Shaping a nanobody against the OCT domain of Obg

The target is the OCT domain of the GTPase Obg from Mycobacterium marinum.

Target sequence: PVPVDDSGFDVQADGHGGFVVTGARPERWIGQTNFDNDEAVGYLADRLARLGVEEELLRLGAKPGCAVTIGEMTFDWEP

Starting nanobody sequence: EVQLVESGGGVVQPGGSLRLSCAASGFTFSRYNLYWYRQAAGIERELIASITTGGNTYYVDSVKGRFTISRDNSENTMYLQMNSLRAEDTGLYYCAKSNIPGPFRLRSGEGLDYWGQGTLVTVSS

Predicted complex (target, then binder):
Amino acid sequence: PVPVDDSGFDVQADGHGGFVVTGARPERWIGQTNFDNDEAVGYLADRLARLGVEEELLRLGAKPGCAVTIGEMTFDWEP
Amino acid sequence: EVQLVESGGGVVQPGGSLRLSCAASGFTFSRYNLYWYRQAAGIERELIASITTGGNTYYVDSVKGRFTISRDNSENTMYLQMNSLRAEDTGLYYCAKSNIPGPFRLRSGEGLDYWGQGTLVTVSS
């Protein structure tokens, strides 16, 4: 199920140039995604973008190449 | 099978220009971030430019203002326009793609795929 509450995520700087994304929806989406399946990963990226995760990273001053942690996964962000 | 094939290298005088191409096949080109690397004799390959699926670009300081990366998703081809070439730009140029689609790259792997023999650029005085 997908709640209608768009405030269901938060982005916090980690103090070392990276960021942590929290929230029931992004963390669940990470847990659901088979990272060996490119279609699934593409879908995850689309959902995160539509939720506003990338917009919030930009607002907080995130730089290209920074680490972004969501759930148990850490990525380099290259918008 | 995924392939990236570089072309357009050659010999050019300092101050000259070259345009490199990277022809891609075997994957959904528009979904991946793309990269140019170069390798001078005796040193490791270095990233010099990247272009994201959204068209945003990144350049290392040594090429910023002289090189322009671009992509044509309809032709499955990435380009590197190199202007004001210098002797230190001499090297073998490779293209690469990210390991997963979208604006994120998995940190727990190599992060990139690359292949081919590259295309040689020689800037000679």

The site on the target takes in helical residues between Asp38 and Leu57, a strand from Met73 to Trp77, and the chain's last residues, Glu78 and Pro79. Numbering is sequential along each chain and follows no antibody scheme. All structures and outcomes here are computed predictions, with nothing measured. Each round makes one change to the best design so far.

1. The nanobody's Thr52, in CDR2, rests against the target's Pro79 and hydrogen-bonds to its backbone. Is Thr52 to Asn a neutral change for binding? No, it is predicted to be detrimental, so Thr stays. Asn finds no lasting contact, and other contacts shift, with the binder's Tyr35 losing its hydrogen bond to the target's Glu78. Threonine's short, branched shape probably places its polar group better.

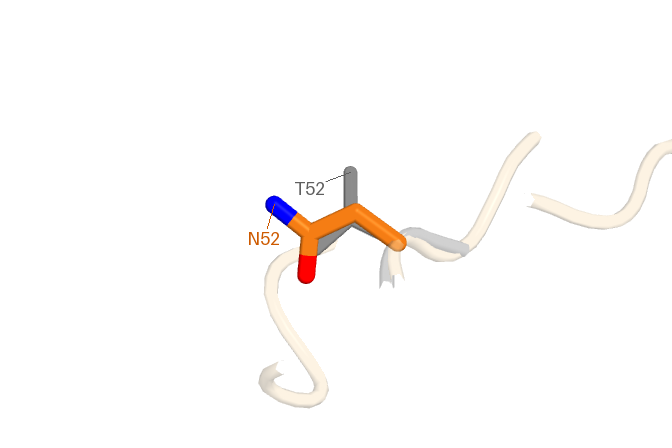
Thr52 to Asn, with the old binder laid onto the new pose, the old side chain gray and the new one orange; target residues, blue in other close-ups, are too distant to be drawn. The close-ups each come from a single predicted structure, whose polar contacts are dashed; a bond that most other predictions lack is treated as absent in the text.

2. In CDR3, Arg105 pairs its backbone with that of the target's Asp76 and forms salt bridges with Asp76 and Glu78. Would Arg105 to Asn be worth keeping? No, predicted binding declines sharply. The variant cannot be placed reliably on the target, plausibly because a short, neutral amide cannot replace a positive charge between acidic side chains.

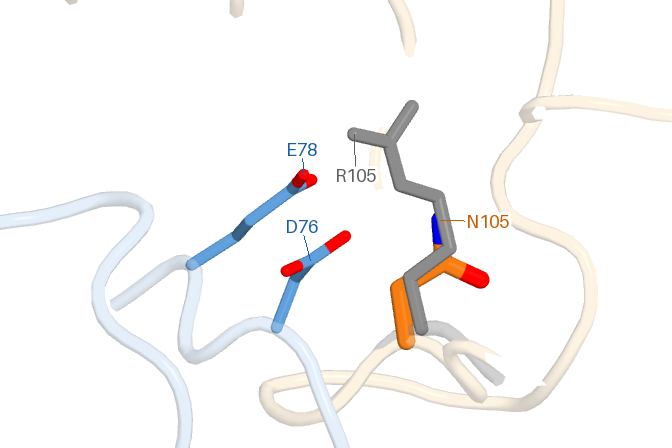
Arg105 to Asn, with the target's Asp76 and Glu78.

3. Nearby in CDR3, Arg107 lies against the target's Thr74, shares a backbone hydrogen bond with it, and forms a salt bridge with Asp76. True or false: Arg107 to Leu strengthens binding. False; modelled binding gets much weaker, and Arg stays. No convincing bound arrangement emerges, perhaps because leucine's side chain offers this polar patch neither charge nor hydrogen bonding.

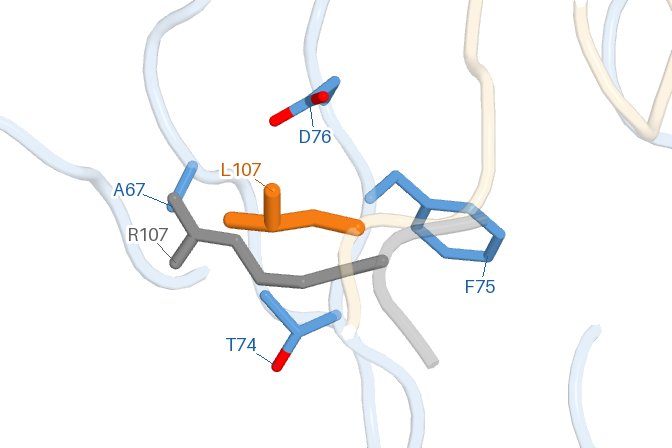
Arg107 to Leu, with the target's Ala67, Thr74, Phe75 and Asp76.

4. If Arg107 to Tyr is tried at that same spot beside the target's Thr74 and Asp76, would you expect a stronger or weaker binder? Weaker, by prediction, so Arg remains. Tyr keeps the backbone hydrogen bond and lies along the target's Thr74, Phe75 and Asp76, but the extra packing apparently does not repay the lost salt bridge.

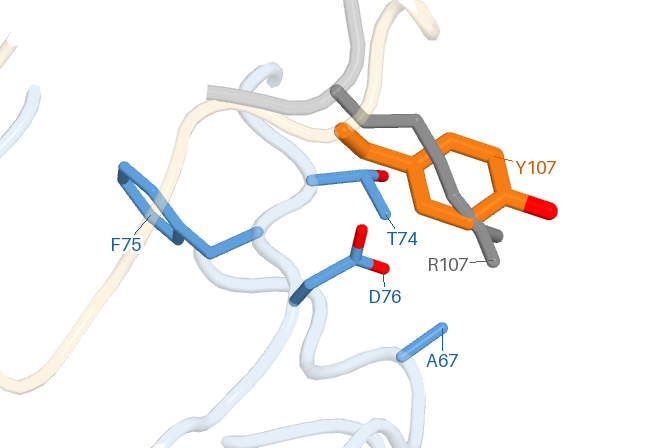
Arg107 to Tyr, with the target's Ala67, Thr74, Phe75 and Asp76.

5. Asn56, in CDR2, only grazes the target's Pro79. Does the Asn56 to Leu variant bind more tightly or more loosely than the best design so far? Far more loosely in the prediction, and it is dropped. No dependable complex is found, and so faint an original contact does not explain so large a loss.

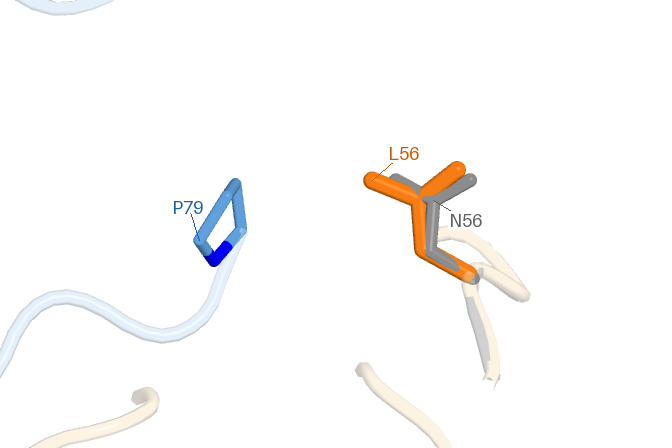
Asn56 to Leu near the target's Pro79, with the variant laid onto the earlier design's pose.

6. Phe104, in CDR3, nestles against the target's Val68, Phe75 and Trp77. Is Phe104 to Trp neutral as far as binding goes? No, it is predicted to be beneficial, and it is carried forward. Trp keeps those partners and also reaches the target's Ala45, Leu48, Val53, Glu54 and Leu57. Its larger ring system seems to fill more of a mostly hydrophobic pocket between helices and strands.

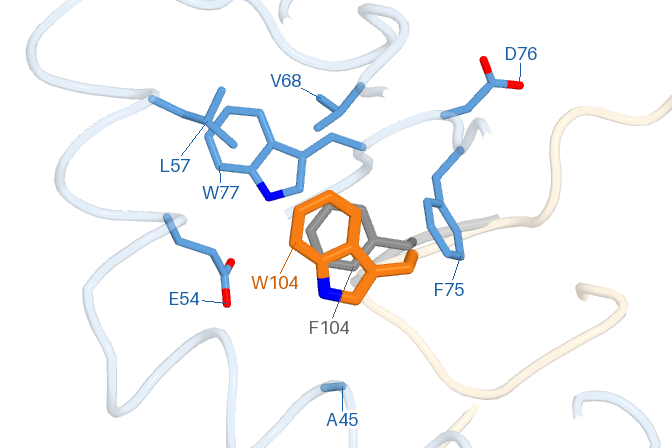
Phe104 to Trp, with target residues including Ala45, Glu54, Leu57, Val68, Phe75 and Trp77.

7. Tyr58, in CDR2, has no consistent contact with the target. If Tyr58 to Arg were adopted, would it be worth keeping? Yes, computed binding improves, and Arg58 joins the best design so far. It brushes the target's Pro64, Gly65 and Glu78, while the binder's Trp104 gains a hydrogen bond to the target's Glu54. A positive charge near the target's acidic end may help, though such light contacts leave the cause uncertain.

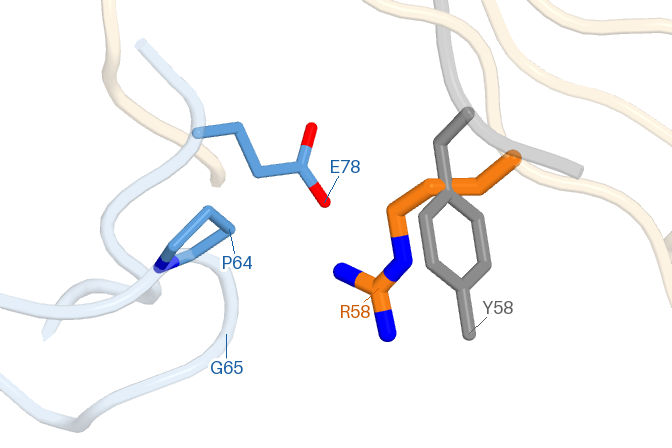
Tyr58 to Arg, with the target's Pro64, Gly65 and Glu78.

8. The binder's Trp104 now sits among the target's Leu48, Val53, Leu57, Val68, Phe75 and Trp77 and hydrogen-bonds to Glu54. True or false: Trp104 to Ile strengthens binding. False; predicted binding falls steeply, and Trp is retained. The variant has no trustworthy placement. Being hydrophobic appears insufficient for a pocket that suits a broad aromatic ring.

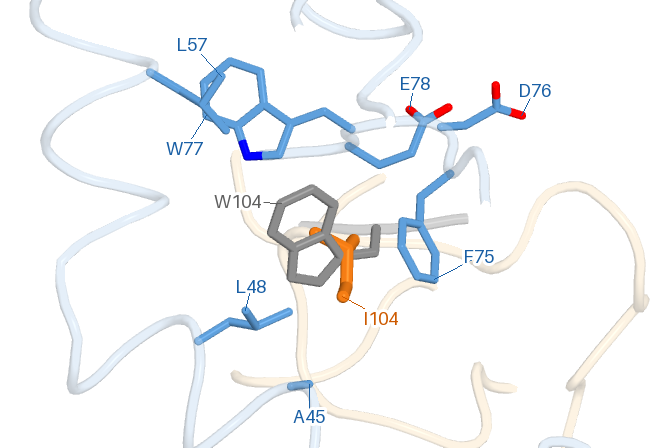
Trp104 to Ile, with target residues including Ala45, Leu48, Leu57, Phe75 and Trp77.

9. Glu110, in CDR3, makes no lasting contact with the target. Would you call the result of Glu110 to Lys a stronger or weaker binder? Stronger, as modelled, and the change is kept. Lys leans on the target's Met73, although the binder's Arg107 loses contact with the target's Phe75. The gain may come from the new packing, from reversing a negative charge near an acidic surface, or from both.

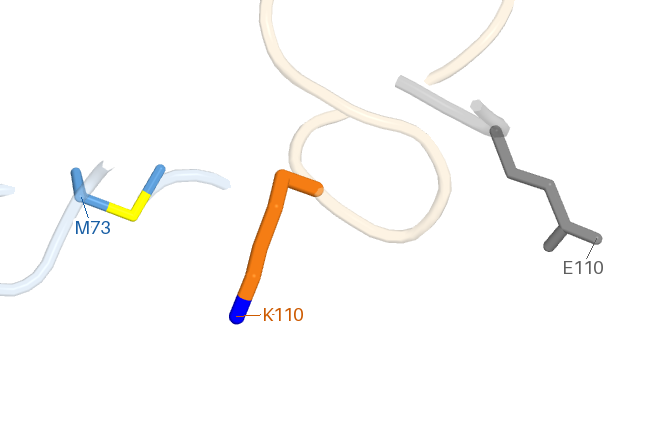
Glu110 to Lys near the target's Met73, with the old binder laid onto the new pose.

10. The binder's Arg107 still touches the target's Thr74 and pairs with Asp76. Does Arg107 to Ser make the nanobody bind more tightly or more loosely? More loosely, the prediction says, so Arg stays. Ser hydrogen-bonds to the target's Thr74 backbone, but the salt bridge goes, as does the one from the binder's Arg105 to the target's Glu78. As with Tyr, a hydrogen bond may cushion the loss of charge without making up for it.

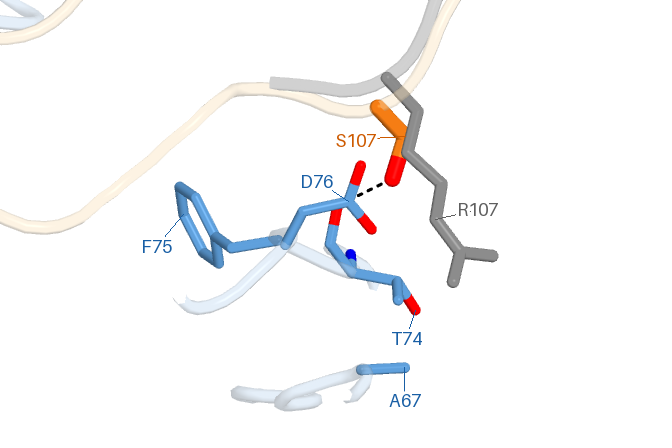
Arg107 to Ser, with the target's Ala67, Thr74, Phe75 and Asp76.

11. Back in CDR2, Thr52 now rests on the target's Glu78 and Pro79 and hydrogen-bonds to the latter's backbone. Is Thr52 to Val a neutral change? No, it is computed to be detrimental and is set aside. Val preserves the packing, but both it and the binder's Asn56 lack the former hydrogen bonds to that backbone, though the binder's Arg58 gains one. Since Val nearly matches Thr in shape, the hydroxyl is the likely difference.

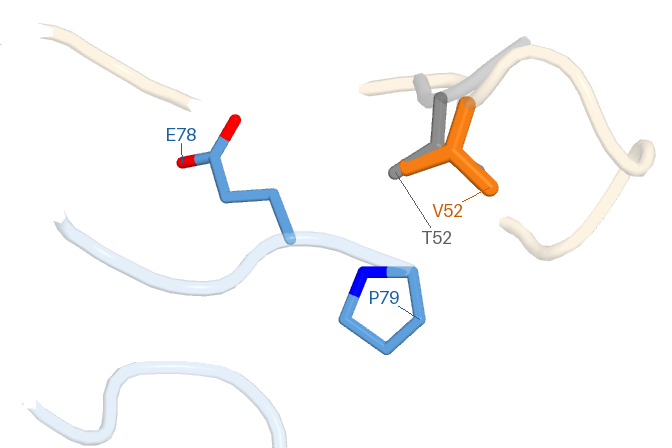
Thr52 to Val, with the target's Glu78 and Pro79.

12. Leu106, in CDR3, presses against the target's Phe35 and Phe75. Would Leu106 to Gly be worth adopting? No, predicted binding declines greatly. Gly merely skims the target's Asp76, and the binder's Trp104, Leu112 and Tyr114 also lose interactions. Removing the side chain probably leaves a hydrophobic gap and may make the loop floppier.

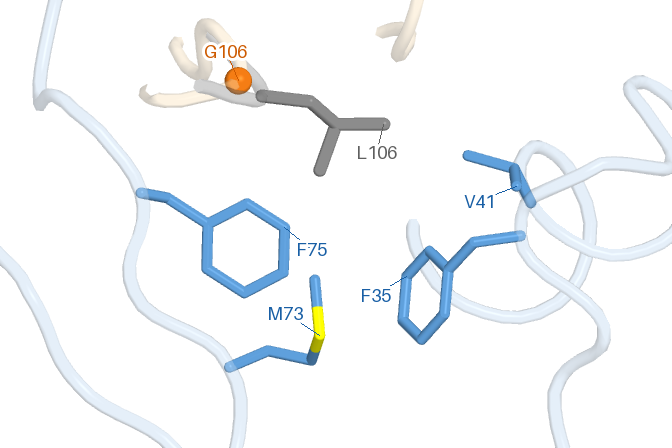
Leu106 to Gly, with the target's Phe35, Val41, Met73 and Phe75.

13. Arg31, in CDR1, forms a salt bridge with Asp46 on a target helix. True or false: Arg31 to Asn strengthens binding. False; binding is expected to be much weaker, so Arg remains. Asn holds on to nothing, and the binder's Arg58 leaves the target's Pro64. Pairing with this aspartate seems to take both reach and positive charge.

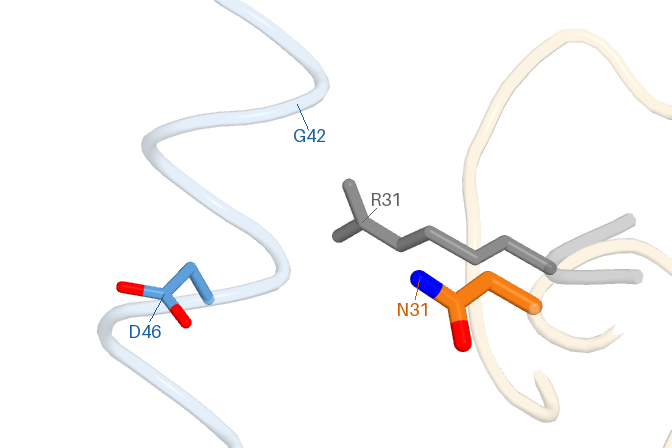
Arg31 to Asn, with the target's Gly42 and Asp46.

14. Consider again the binder's Arg107, in contact with the target's Thr74 and Asp76. Does Arg107 to Asp give a stronger or weaker binder? A far weaker one by prediction, and it is discarded. Asp makes no stable contact, and the binder's Lys110 and Leu112 come away from the target's Met73 and Asp36. Attraction to the target's Asp76 has probably turned into repulsion.

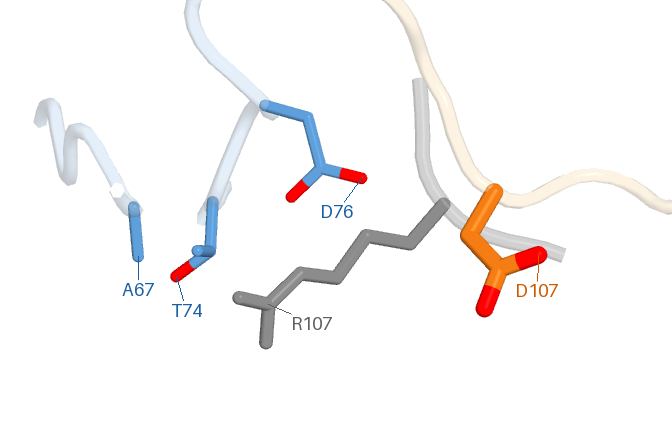
Arg107 to Asp, with the target's Ala67, Thr74 and Asp76.

15. Tyr114, at the end of CDR3, lies against the target's Asp38 and hydrogen-bonds to it. Does the Tyr114 to Phe variant hold the target more tightly or more loosely? More loosely, as computed, so Tyr stays. Phe loses the contact, the binder's Lys110 and Leu112 lose their packing, and its Asp113 ends up near the target's like-charged Asp38. The hydroxyl likely secures this edge of the interface.

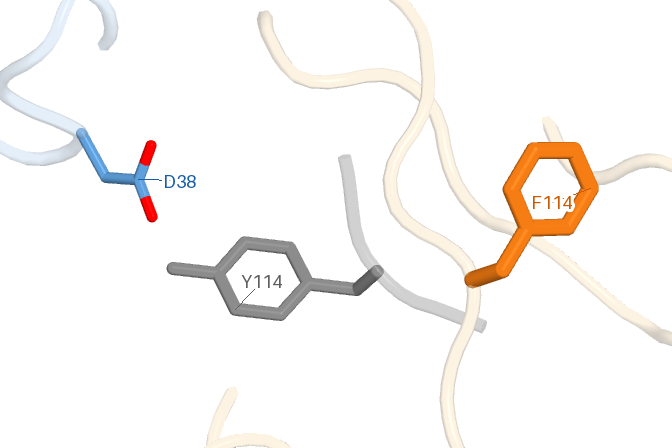
Tyr114 to Phe, with the target's Asp38.

16. Asn99, early in CDR3, makes only glancing contact with the target's Val41. Is Asn99 to Met neutral for binding? No, it is predicted to be detrimental and is not kept. Met lightly touches the target's Phe35, Asp38 and Val41, while the binder's Arg58, Ile100 and Lys110 lose contact with the target's Pro64, Phe75 and Met73, respectively. The longer side chain may nudge the interface out of position.

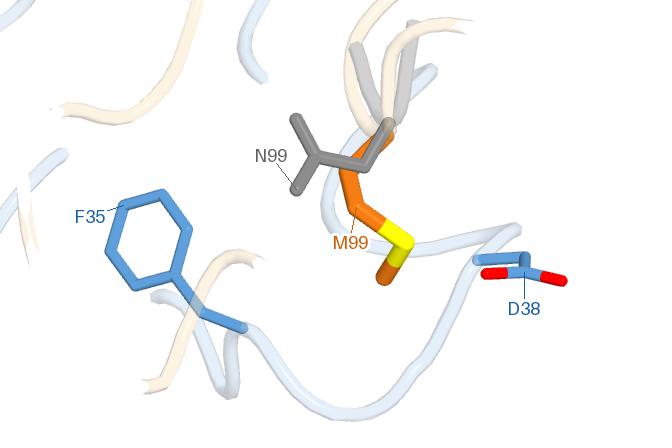
Asn99 to Met, with the target's Phe35 and Asp38.

17. Asn33, in CDR1, hydrogen-bonds to the backbone of the target's Glu78. Would Asn33 to His be worth keeping? No, modelled binding declines. His keeps that bond and adds packing, but the binder's Tyr35 loses its hydrogen bond to the same glutamate, and its Arg58 slips off the target's Pro64. The bulkier ring may crowd its neighbours.

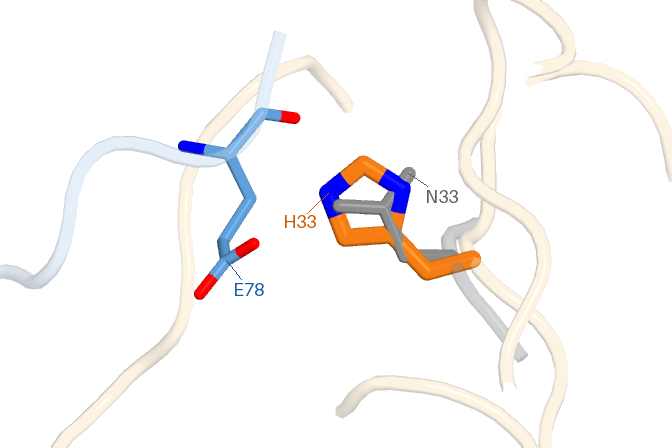
Asn33 to His, with the target's Glu78.

The best design overall carries Phe104 to Trp, Tyr58 to Arg and Glu110 to Lys. It is predicted to bind far better than the start, with a confidently modelled interface.

Final nanobody sequence: EVQLVESGGGVVQPGGSLRLSCAASGFTFSRYNLYWYRQAAGIERELIASITTGGNTRYVDSVKGRFTISRDNSENTMYLQMNSLRAEDTGLYYCAKSNIPGPWRLRSGKGLDYWGQGTLVTVSS

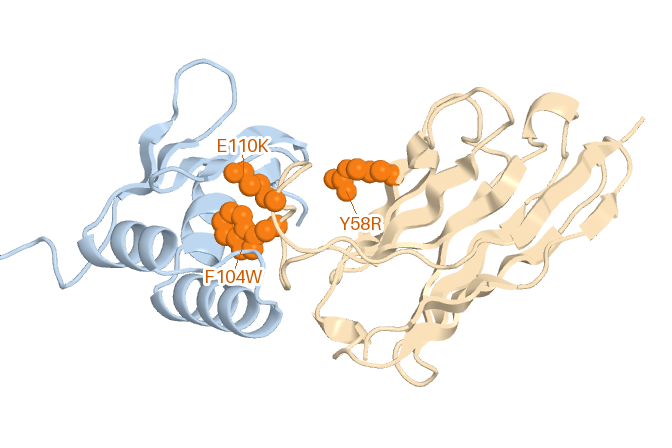
The whole final complex, with the target pale blue, the binder pale orange and the side chains that differ from the start as orange spheres.

The predictions favor a binder whose CDR3 runs along the target's last strand and fills the hydrophobic surface beside it. That calls for a large aromatic at binder position 104, with Trp the best of those tried, and a hydrophobic side chain such as Leu at 106. They also favor positive charge around this core: the binder's Arg31, Arg105 and Arg107 pair with the target's Asp46, Glu78 and Asp76, respectively, and Arg at 58 and Lys at 110 help at the margins. The preferred polar groups on the binder are the hydroxyls of Thr52 and Tyr114 and the compact amide of Asn at 33, 56 and 99.

The changes to avoid, by these predictions, are shrinking the side chains at 104 or 106, neutralizing the salt-bridging arginines, placing an acid opposite the target's Asp76, and trading those polar side chains for greasier or bulkier ones, even where they seem to touch very little.